The target is the Fe2+/Zn2+ uptake regulation protein from Acidovorax.

Target sequence: MSDCPTLLQRLRDAGLRPTTARIGILQVIQAAGACGVAADDVFRQMLLRGTRVSVSTVYRAIHQLEFLGVLLQGRSDHSLRTTYRLGPVAQQPVEVRMACRGCARSVALPGAQLRSEVERRAAEQGMQPAMGELVFQVDCLAPQTCRAGASVGRLAS

Starting minibinder sequence: NFVMNVVKLLAELPASELEEYLGYIVEDILENQGLTSKAAIKRLLDRFDQAAYEYGKNRDPKKMYEIFDAVMKVGRRKYGIDVEPPQ

Co-folded model of the target and the binder:
Amino acid sequence: MSDCPTLLQRLRDAGLRPTTARIGILQVIQAAGACGVAADDVFRQMLLRGTRVSVSTVYRAIHQLEFLGVLLQGRSDHSLRTTYRLGPVAQQPVEVRMACRGCARSVALPGAQLRSEVERRAAEQGMQPAMGELVFQVDCLAPQTCRAGASVGRLAS
Amino acid sequence: NFVMNVVKLLAELPASELEEYLGYIVEDILENQGLTSKAAIKRLLDRFDQAAYEYGKNRDPKKMYEIFDAVMKVGRRKYGIDVEPPQ
């Protein structure tokens, strides 16, 4: 109950800027809790709260948020209306590291799916990856960039 | 009312992130409402300061002052506007 991510953090984790529409949608849906909210009710509640956006903007934002997993789609058994609720609590960004074997270059990239697959496959073998960041050894594709510490000649080739 | 809800969300962020997030939100509000004059922008920023005061004065004065600082920085750096928080 301690470290639930904020609505702003949820948007950041999904790669989204905080816009009036996105904030308003998430606040309405968060207030409804586990029940879920139909899109037209989201729009109506946003108007009652003084958030002025077009209905088309709300629907596009809901679809985008659902596509990215910030919202989960559901359905009322009774009315067959599509409803939306907050997705699972976002985990901290998971990165993997690519480190060049030949130079000091390394980069961290989003890698949550890759880490999950490694964890799943390791568990099938009775193993788990070490704590910390997964590191993949790679080679640079461009020899010139690989030898950035070298002062010379190979850049001309 | 929307501004107060945003302040509540901003209060959950560390001080180092406040200017960036507030800047995005202010920019979006101005675009949605077609507001371009310095007077209108100043009124919006004053609303954020007033909301931060109301939220934080008896709850978290440190965060209140951090949000005041972020509002001042957004106003000065993005819009060339000086904003004075309520006292």

All structures and outcomes here come from comparing computed models of the complex, and none is measured.

The first mutant changes binder leucine 9 to valine and isoleucine 25 to serine. Leu9, in helix 1, rests against target Leu7 and Leu8, while Ile25, in helix 2, meets target Pro18 and Ile23. Predicted affinity decreases sharply from that of the starting design, which remains the incumbent. The model finds no reliable binding position, perhaps because a small, polar serine leaves a hydrophobic patch uncovered, although the valine may also contribute.

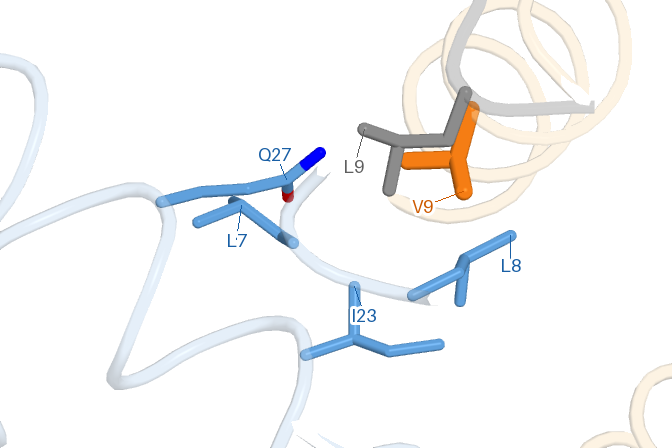
Leucine 9 to valine, overlaid on the incumbent's pose, with the old side chain gray, the new one orange, and target Leu7, Leu8, Ile23 and Gln27 blue. The close-ups each come from a single predicted structure, whose polar contacts are dashed; a bond that most other predictions lack is treated as absent in the text.

The second mutant changes phenylalanine 2 to serine and aspartate 28 to histidine. Binder Phe2, in helix 1, lies against target Thr20 and Ile23. Binder Asp28, in helix 2, touches target Thr19 and hydrogen-bonds to the backbone and side chain of Thr20. This is a far poorer predicted binder, with no dependable placement. Both replacements probably weaken the hold around target Thr20.

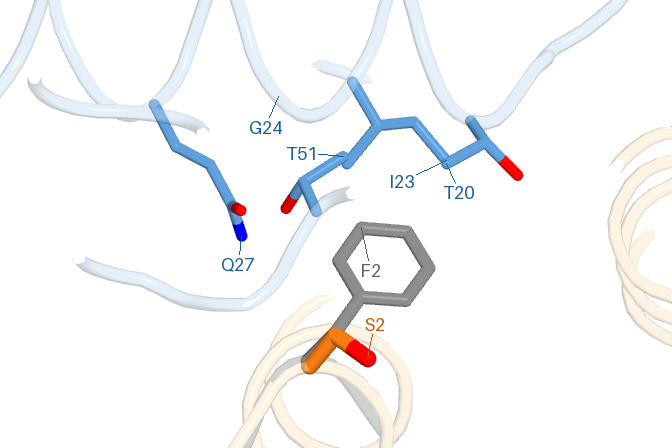
Phenylalanine 2 to serine, overlaid on the incumbent's pose near target Thr20 and Ile23.

Next come phenylalanine 2 to arginine and glutamate 27 to tryptophan, replacing the ring beside target Thr20 and Ile23 and a helix 2 salt bridge to target Arg17. The modelled interaction gets much weaker, and its geometry becomes uncertain. Putting a charge at a nonpolar contact could be responsible, as could losing the salt bridge.

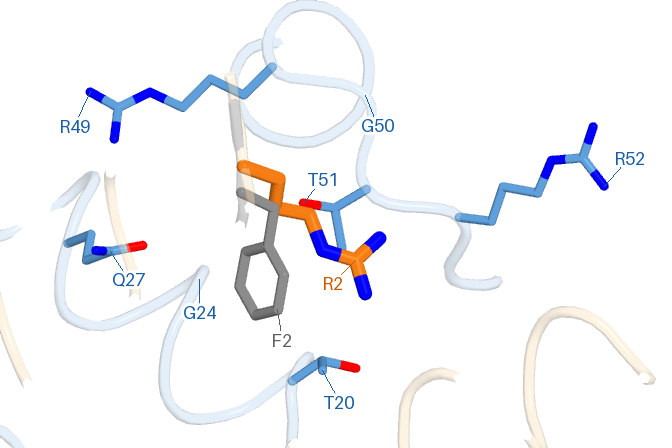
Phenylalanine 2 to arginine, with target Thr20, Gln27, Arg49 and Arg52.

The fourth mutant combines leucine 9 to arginine, glutamate 17 to histidine and glutamate 27 to glutamine. The leucine contacts target Leu7 and Leu8, and the helix 2 glutamates pair with target Arg12 and Arg17, respectively. The combination is predicted to be very harmful. No convincing complex emerges, plausibly because the binder loses negative charge facing the target's arginines while pressing a positive charge against its leucines.

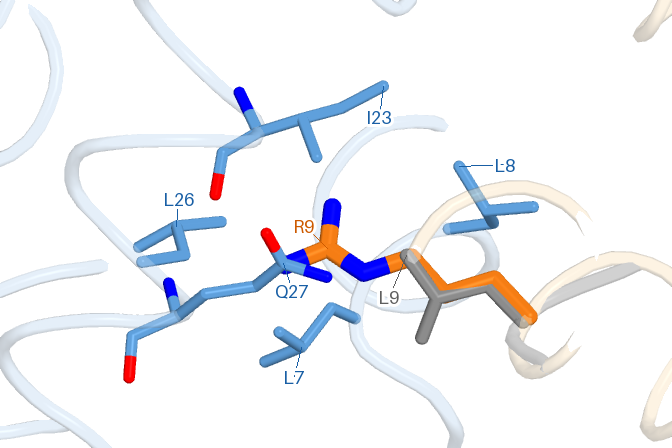
Leucine 9 to arginine, overlaid on the incumbent's pose near target Leu7, Leu8 and Ile23.

The fifth mutant pairs phenylalanine 2 to glutamine with glutamate 27 to tryptophan, again altering the residues that cover target Thr20 and Ile23 and pair with target Arg17. Predicted affinity decreases steeply, and the binder cannot be placed with confidence. Glutamine is neutral, so positive charge at position 2 cannot explain both this result and the third mutant's. The lost ring and the shared tryptophan remain candidates.

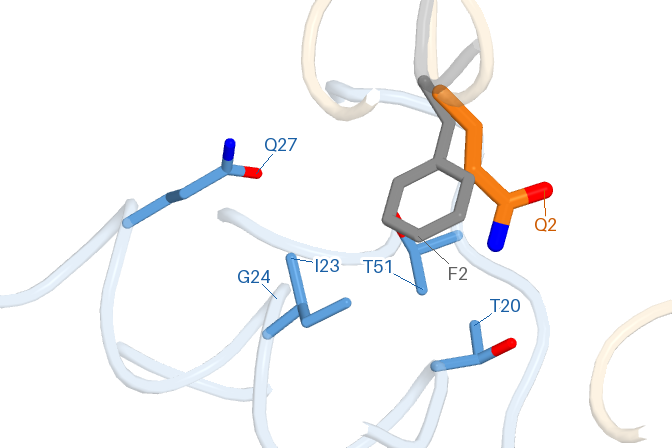
Phenylalanine 2 to glutamine, overlaid on the incumbent's pose near target Thr20, Ile23 and Gln27.

The sixth mutant changes leucine 9 to phenylalanine and leucine 10 to serine, both in helix 1. Binder Leu9 sits against target Leu7 and Leu8, whereas its neighbour only grazes Leu8. The result is a much poorer predicted binder with no settled orientation. The ring may be too bulky, or serine may destabilize the binder's helix.

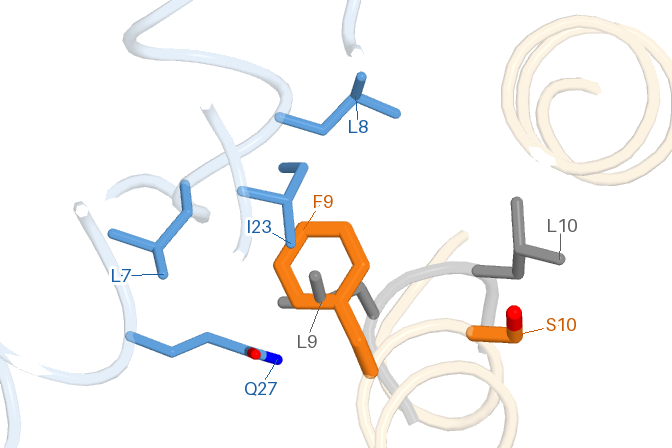
Leucine 9 to phenylalanine and leucine 10 to serine, with target Leu7, Leu8 and Ile23.

In helix 2, the seventh mutant changes isoleucine 25 to alanine, aspartate 28 to isoleucine and isoleucine 29 to glutamine. The first of these normally covers target Pro18 and Ile23, the second touches Thr19 and hydrogen-bonds to Thr20, and the third just reaches Thr20. The modelled interaction gets far weaker, leaving no trustworthy arrangement to inspect. Alanine probably fills too little space, and isoleucine cannot reproduce the aspartate's side-chain hydrogen bonds.

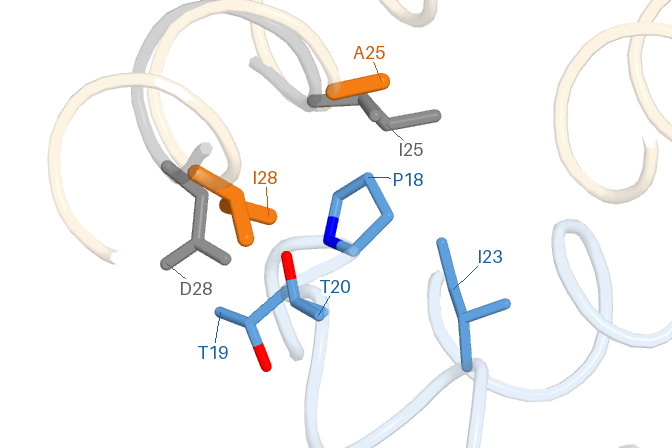
Aspartate 28 to isoleucine and isoleucine 25 to alanine, overlaid on the incumbent's pose near target Pro18, Thr19, Thr20 and Ile23.

The eighth mutant carries phenylalanine 2 to histidine, tyrosine 24 to glutamine and aspartate 28 to serine. Binder Tyr24, in helix 2, lies over target Arg17 and Pro18, while the other two converge on target Thr20. Predicted affinity decreases, and the binding mode is unclear. Reduced hydrophobic contact and serine's shorter reach are both plausible causes.

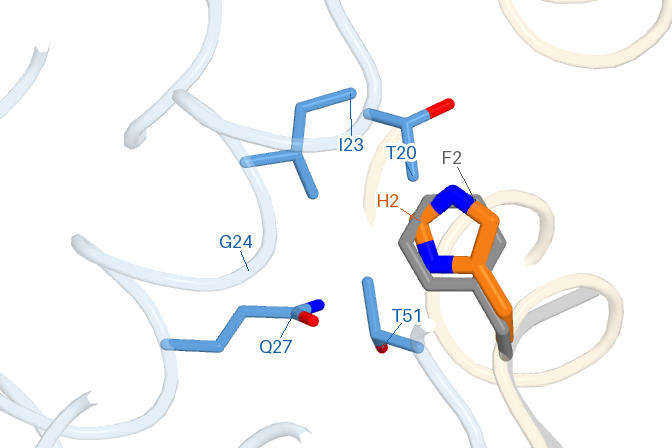
Phenylalanine 2 to histidine, overlaid on the incumbent's pose near target Thr20 and Ile23.

The ninth mutant changes glutamate 12 to methionine, glutamate 17 to asparagine and aspartate 28 to asparagine. These acids respectively touch target Thr6 from helix 1, pair with target Arg12 and hydrogen-bond to target Thr20. The set is predicted to be strongly harmful and gives no reliable complex. Removing so much negative charge may reduce attraction to a site bearing several arginines.

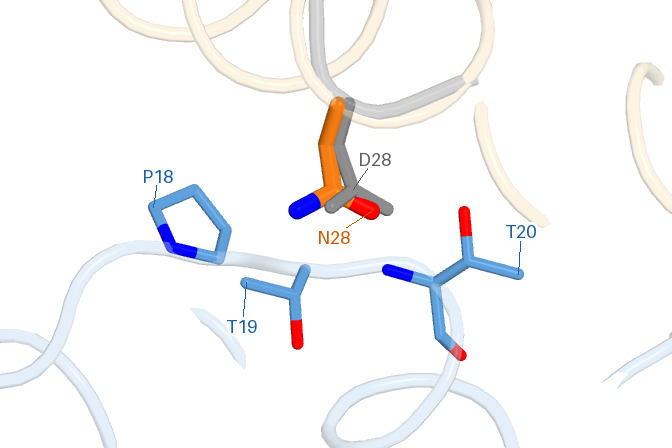
Aspartate 28 to asparagine, overlaid on the incumbent's pose near target Pro18, Thr19 and Thr20.

The tenth mutant changes phenylalanine 2 to methionine and leucine 9 to alanine, at the helix 1 contacts with target Thr20 and Ile23 and with target Leu7 and Leu8. It is a far better predicted binder and becomes the incumbent. Binder Met2 keeps contact with target Thr20, and Ala9 with target Leu8. Elsewhere, binder Asn5 gains a hydrogen bond to the backbone of target Arg49, and binder Ile29 settles against target Thr20. Less bulky nonpolar side chains may let the helices seat better, though neither replacement can be credited alone.

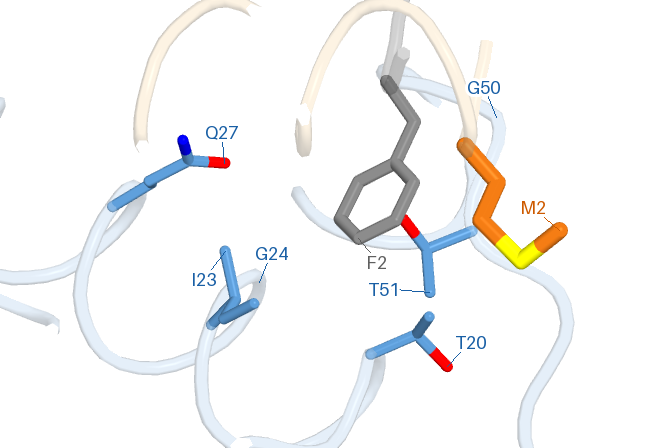
Phenylalanine 2 to methionine, with target Thr20, Ile23, Gln27 and Thr51.

On that background, the eleventh mutant changes glutamate 20 to histidine, glutamate 27 to aspartate and aspartate 28 to asparagine. These helix 2 glutamates form salt bridges to target Arg12 and Arg17, and the aspartate meets target Thr19 and the Thr20 backbone. The modelled interaction gets weaker. Binder Asn28 preserves the aspartate's contacts, but His20 only brushes target Glu119 and Gln128, and the shorter binder Asp27 has no consistent partner. The lost salt bridges are the likeliest explanation.

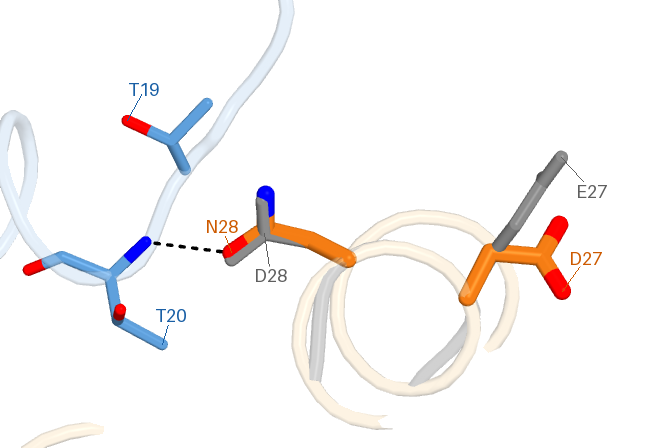
Aspartate 28 to asparagine and glutamate 27 to aspartate near target Thr19 and Thr20, with the old binder overlaid on the new pose.

The twelfth mutant changes asparagine 1 to serine and tyrosine 21 to phenylalanine. The binder's terminal Asn1 skims target Arg49 and Gly50, and its helix 2 Tyr21 leans on target Leu8 and Arg12. Predicted affinity increases, and both replacements are carried forward. Binder Phe21 keeps the ring's contacts and adds target Pro18, while binder Ser1 scarcely reaches target Arg49. Better seating of the ring may explain the gain, but its effect is not isolated.

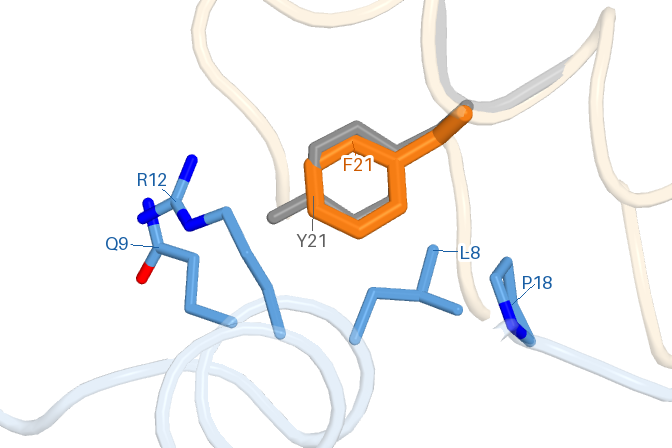
Tyrosine 21 to phenylalanine, with target Leu8, Gln9, Arg12 and Pro18.

The thirteenth mutant changes leucine 13 to tyrosine and isoleucine 25 to valine. Binder Leu13, in the loop after helix 1, contacts target Leu8 and Gln9, and binder Ile25 spans target Pro18 and Ile23. This is a much poorer predicted binder. The tyrosine retains the leucine's partners, but the valine reaches only Pro18, and binder Glu17 loses a hydrogen bond to target Gln9. A gap over target Ile23 is a likely cost, possibly compounded by extra bulk in the loop.

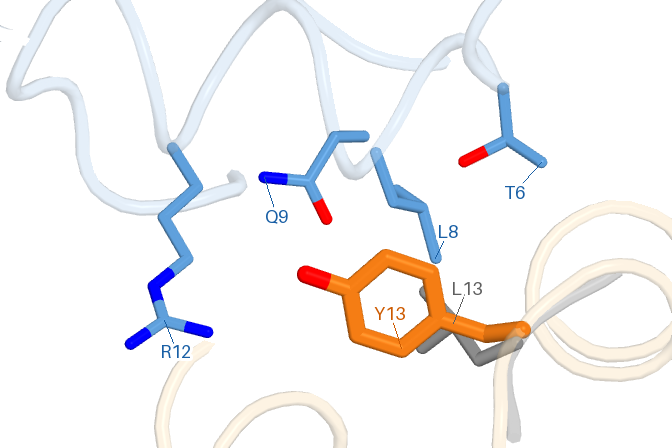
Leucine 13 to tyrosine near target Thr6, Leu8, Gln9 and Arg12, with the old binder overlaid on the new pose.

The fourteenth mutant combines leucine 13 to alanine, phenylalanine 21 to tyrosine and proline 61 to lysine. The leucine touches target Leu8 and Gln9, the ring meets target Leu8, Arg12 and Pro18, and the proline, in helix 4, has no lasting target contact. Together the replacements are predicted to be helpful, and this becomes the incumbent.

Binder Tyr21 holds target Leu8 and Pro18 and hydrogen-bonds to Arg12, which also gains a salt bridge from binder Glu20. Binder Ala13 hardly reaches target Leu8, and binder Lys61 stays off the interface. A smaller loop residue may allow better polar pairing around target Arg12. The bond from binder Glu17 to target Gln9 disappears here too, suggesting that it is dispensable.

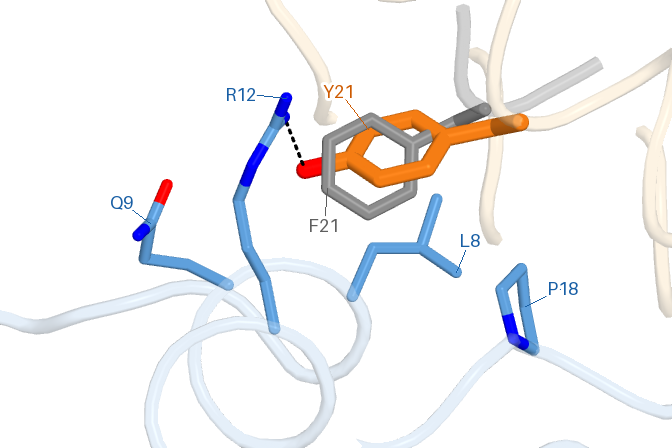
Phenylalanine 21 to tyrosine, with target Leu8, Gln9, Arg12 and Pro18.

The fifteenth mutant changes serine 1 to phenylalanine, tyrosine 24 to glutamate and aspartate 28 to proline. The serine grazes target Arg49 and Gly50, the tyrosine covers target Arg17 and Pro18, and the aspartate engages target Thr19 and Thr20. Predicted affinity decreases greatly. Binder Phe1 only brushes target Gly50, Glu24 keeps just target Pro18, and binder Pro28 makes no stable contact. Binder Asn5 and Tyr21 also let go of target Arg49 and Pro18, respectively. Proline lacks the aspartate's hydrogen-bonding side chain and may distort helix 2, adding to any cost of removing the ring.

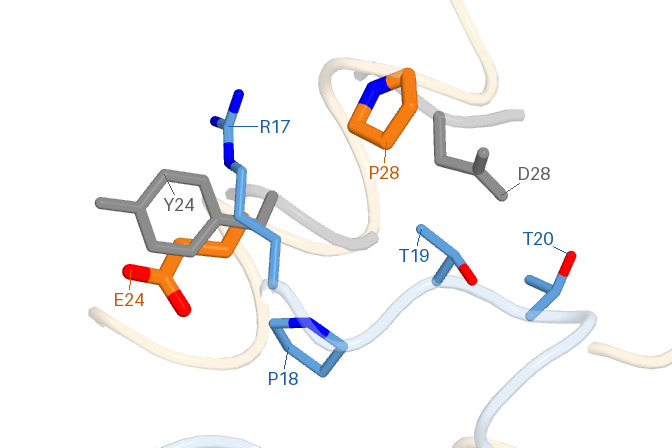
Tyrosine 24 to glutamate and aspartate 28 to proline, with target Arg17, Pro18, Thr19 and Thr20.

The sixteenth mutant changes aspartate 28 to asparagine and isoleucine 29 to valine. The aspartate touches target Thr19 and hydrogen-bonds to Thr20, against which the isoleucine also rests. The pair is predicted to be harmless but brings no clear gain, so the incumbent stays. Binder Asn28 reproduces the aspartate's contacts, suggesting that hydrogen bonding matters more here than charge. The valine largely withdraws from target Thr20, perhaps offset by a new hydrogen bond between the backbones of binder Ser1 and target Arg49.

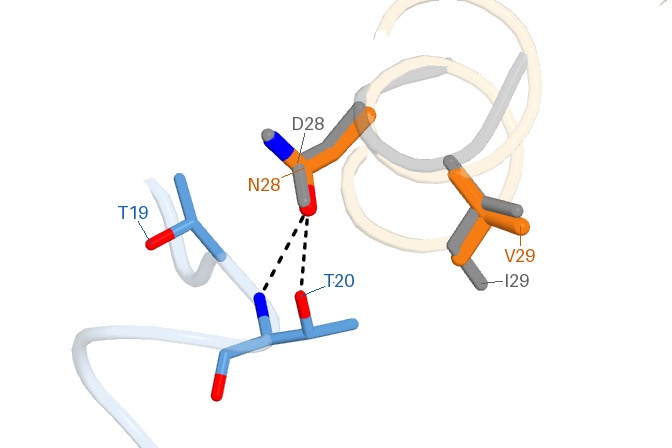
Aspartate 28 to asparagine and isoleucine 29 to valine, with target Thr19 and Thr20.

The best design overall is the fourteenth mutant, a far better predicted binder than the start, with a confidently modelled interface. It differs from the start by Ser1, Met2, Ala9, Ala13 and Lys61.

Final sequence: SMVMNVVKALAEAPASELEEYLGYIVEDILENQGLTSKAAIKRLLDRFDQAAYEYGKNRDKKKMYEIFDAVMKVGRRKYGIDVEPPQ

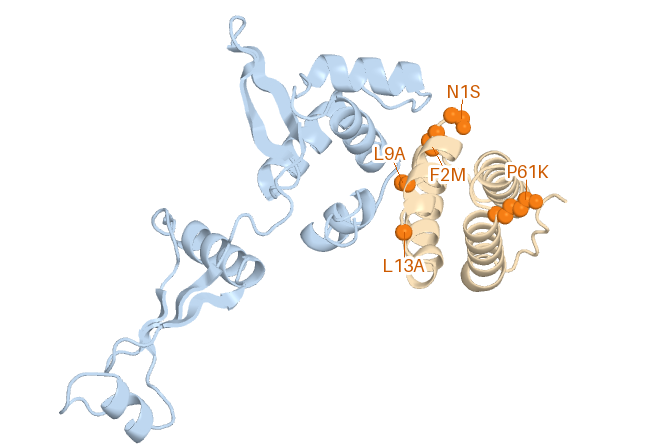
The whole final complex, with the target pale blue, the binder pale orange and side chains that differ from the start as orange spheres.

Against this target, the predictions favor a binder whose helix 2 combines hydrophobic cover with polar pairing. On the binder, that means an aromatic ring at 21 for target Leu8 and Pro18, tyrosine at 24 for target Arg17 and Pro18, and isoleucine at 25 to reach target Ile23. Glutamate at 20 and a tyrosine hydroxyl at 21 suit target Arg12, while aspartate or asparagine at 28 hydrogen-bonds to target Thr20 beside a nonpolar residue at 29. Along helix 1 and its loop, they favor modest bulk: methionine at 2 and alanine at 9 and 13, with binder Asn5 hydrogen-bonding to target Gln27, Arg49 and Thr51.

Because every mutant combines replacements, these preferences remain inferences. With that limit, the predictions argue against polar or charged residues at binder position 2, large ones at 9 or 13, shorter ones at 25, loss of the ring at 24 or the hydrogen bonds at 28, and removing or shortening the glutamates that face the target's arginines.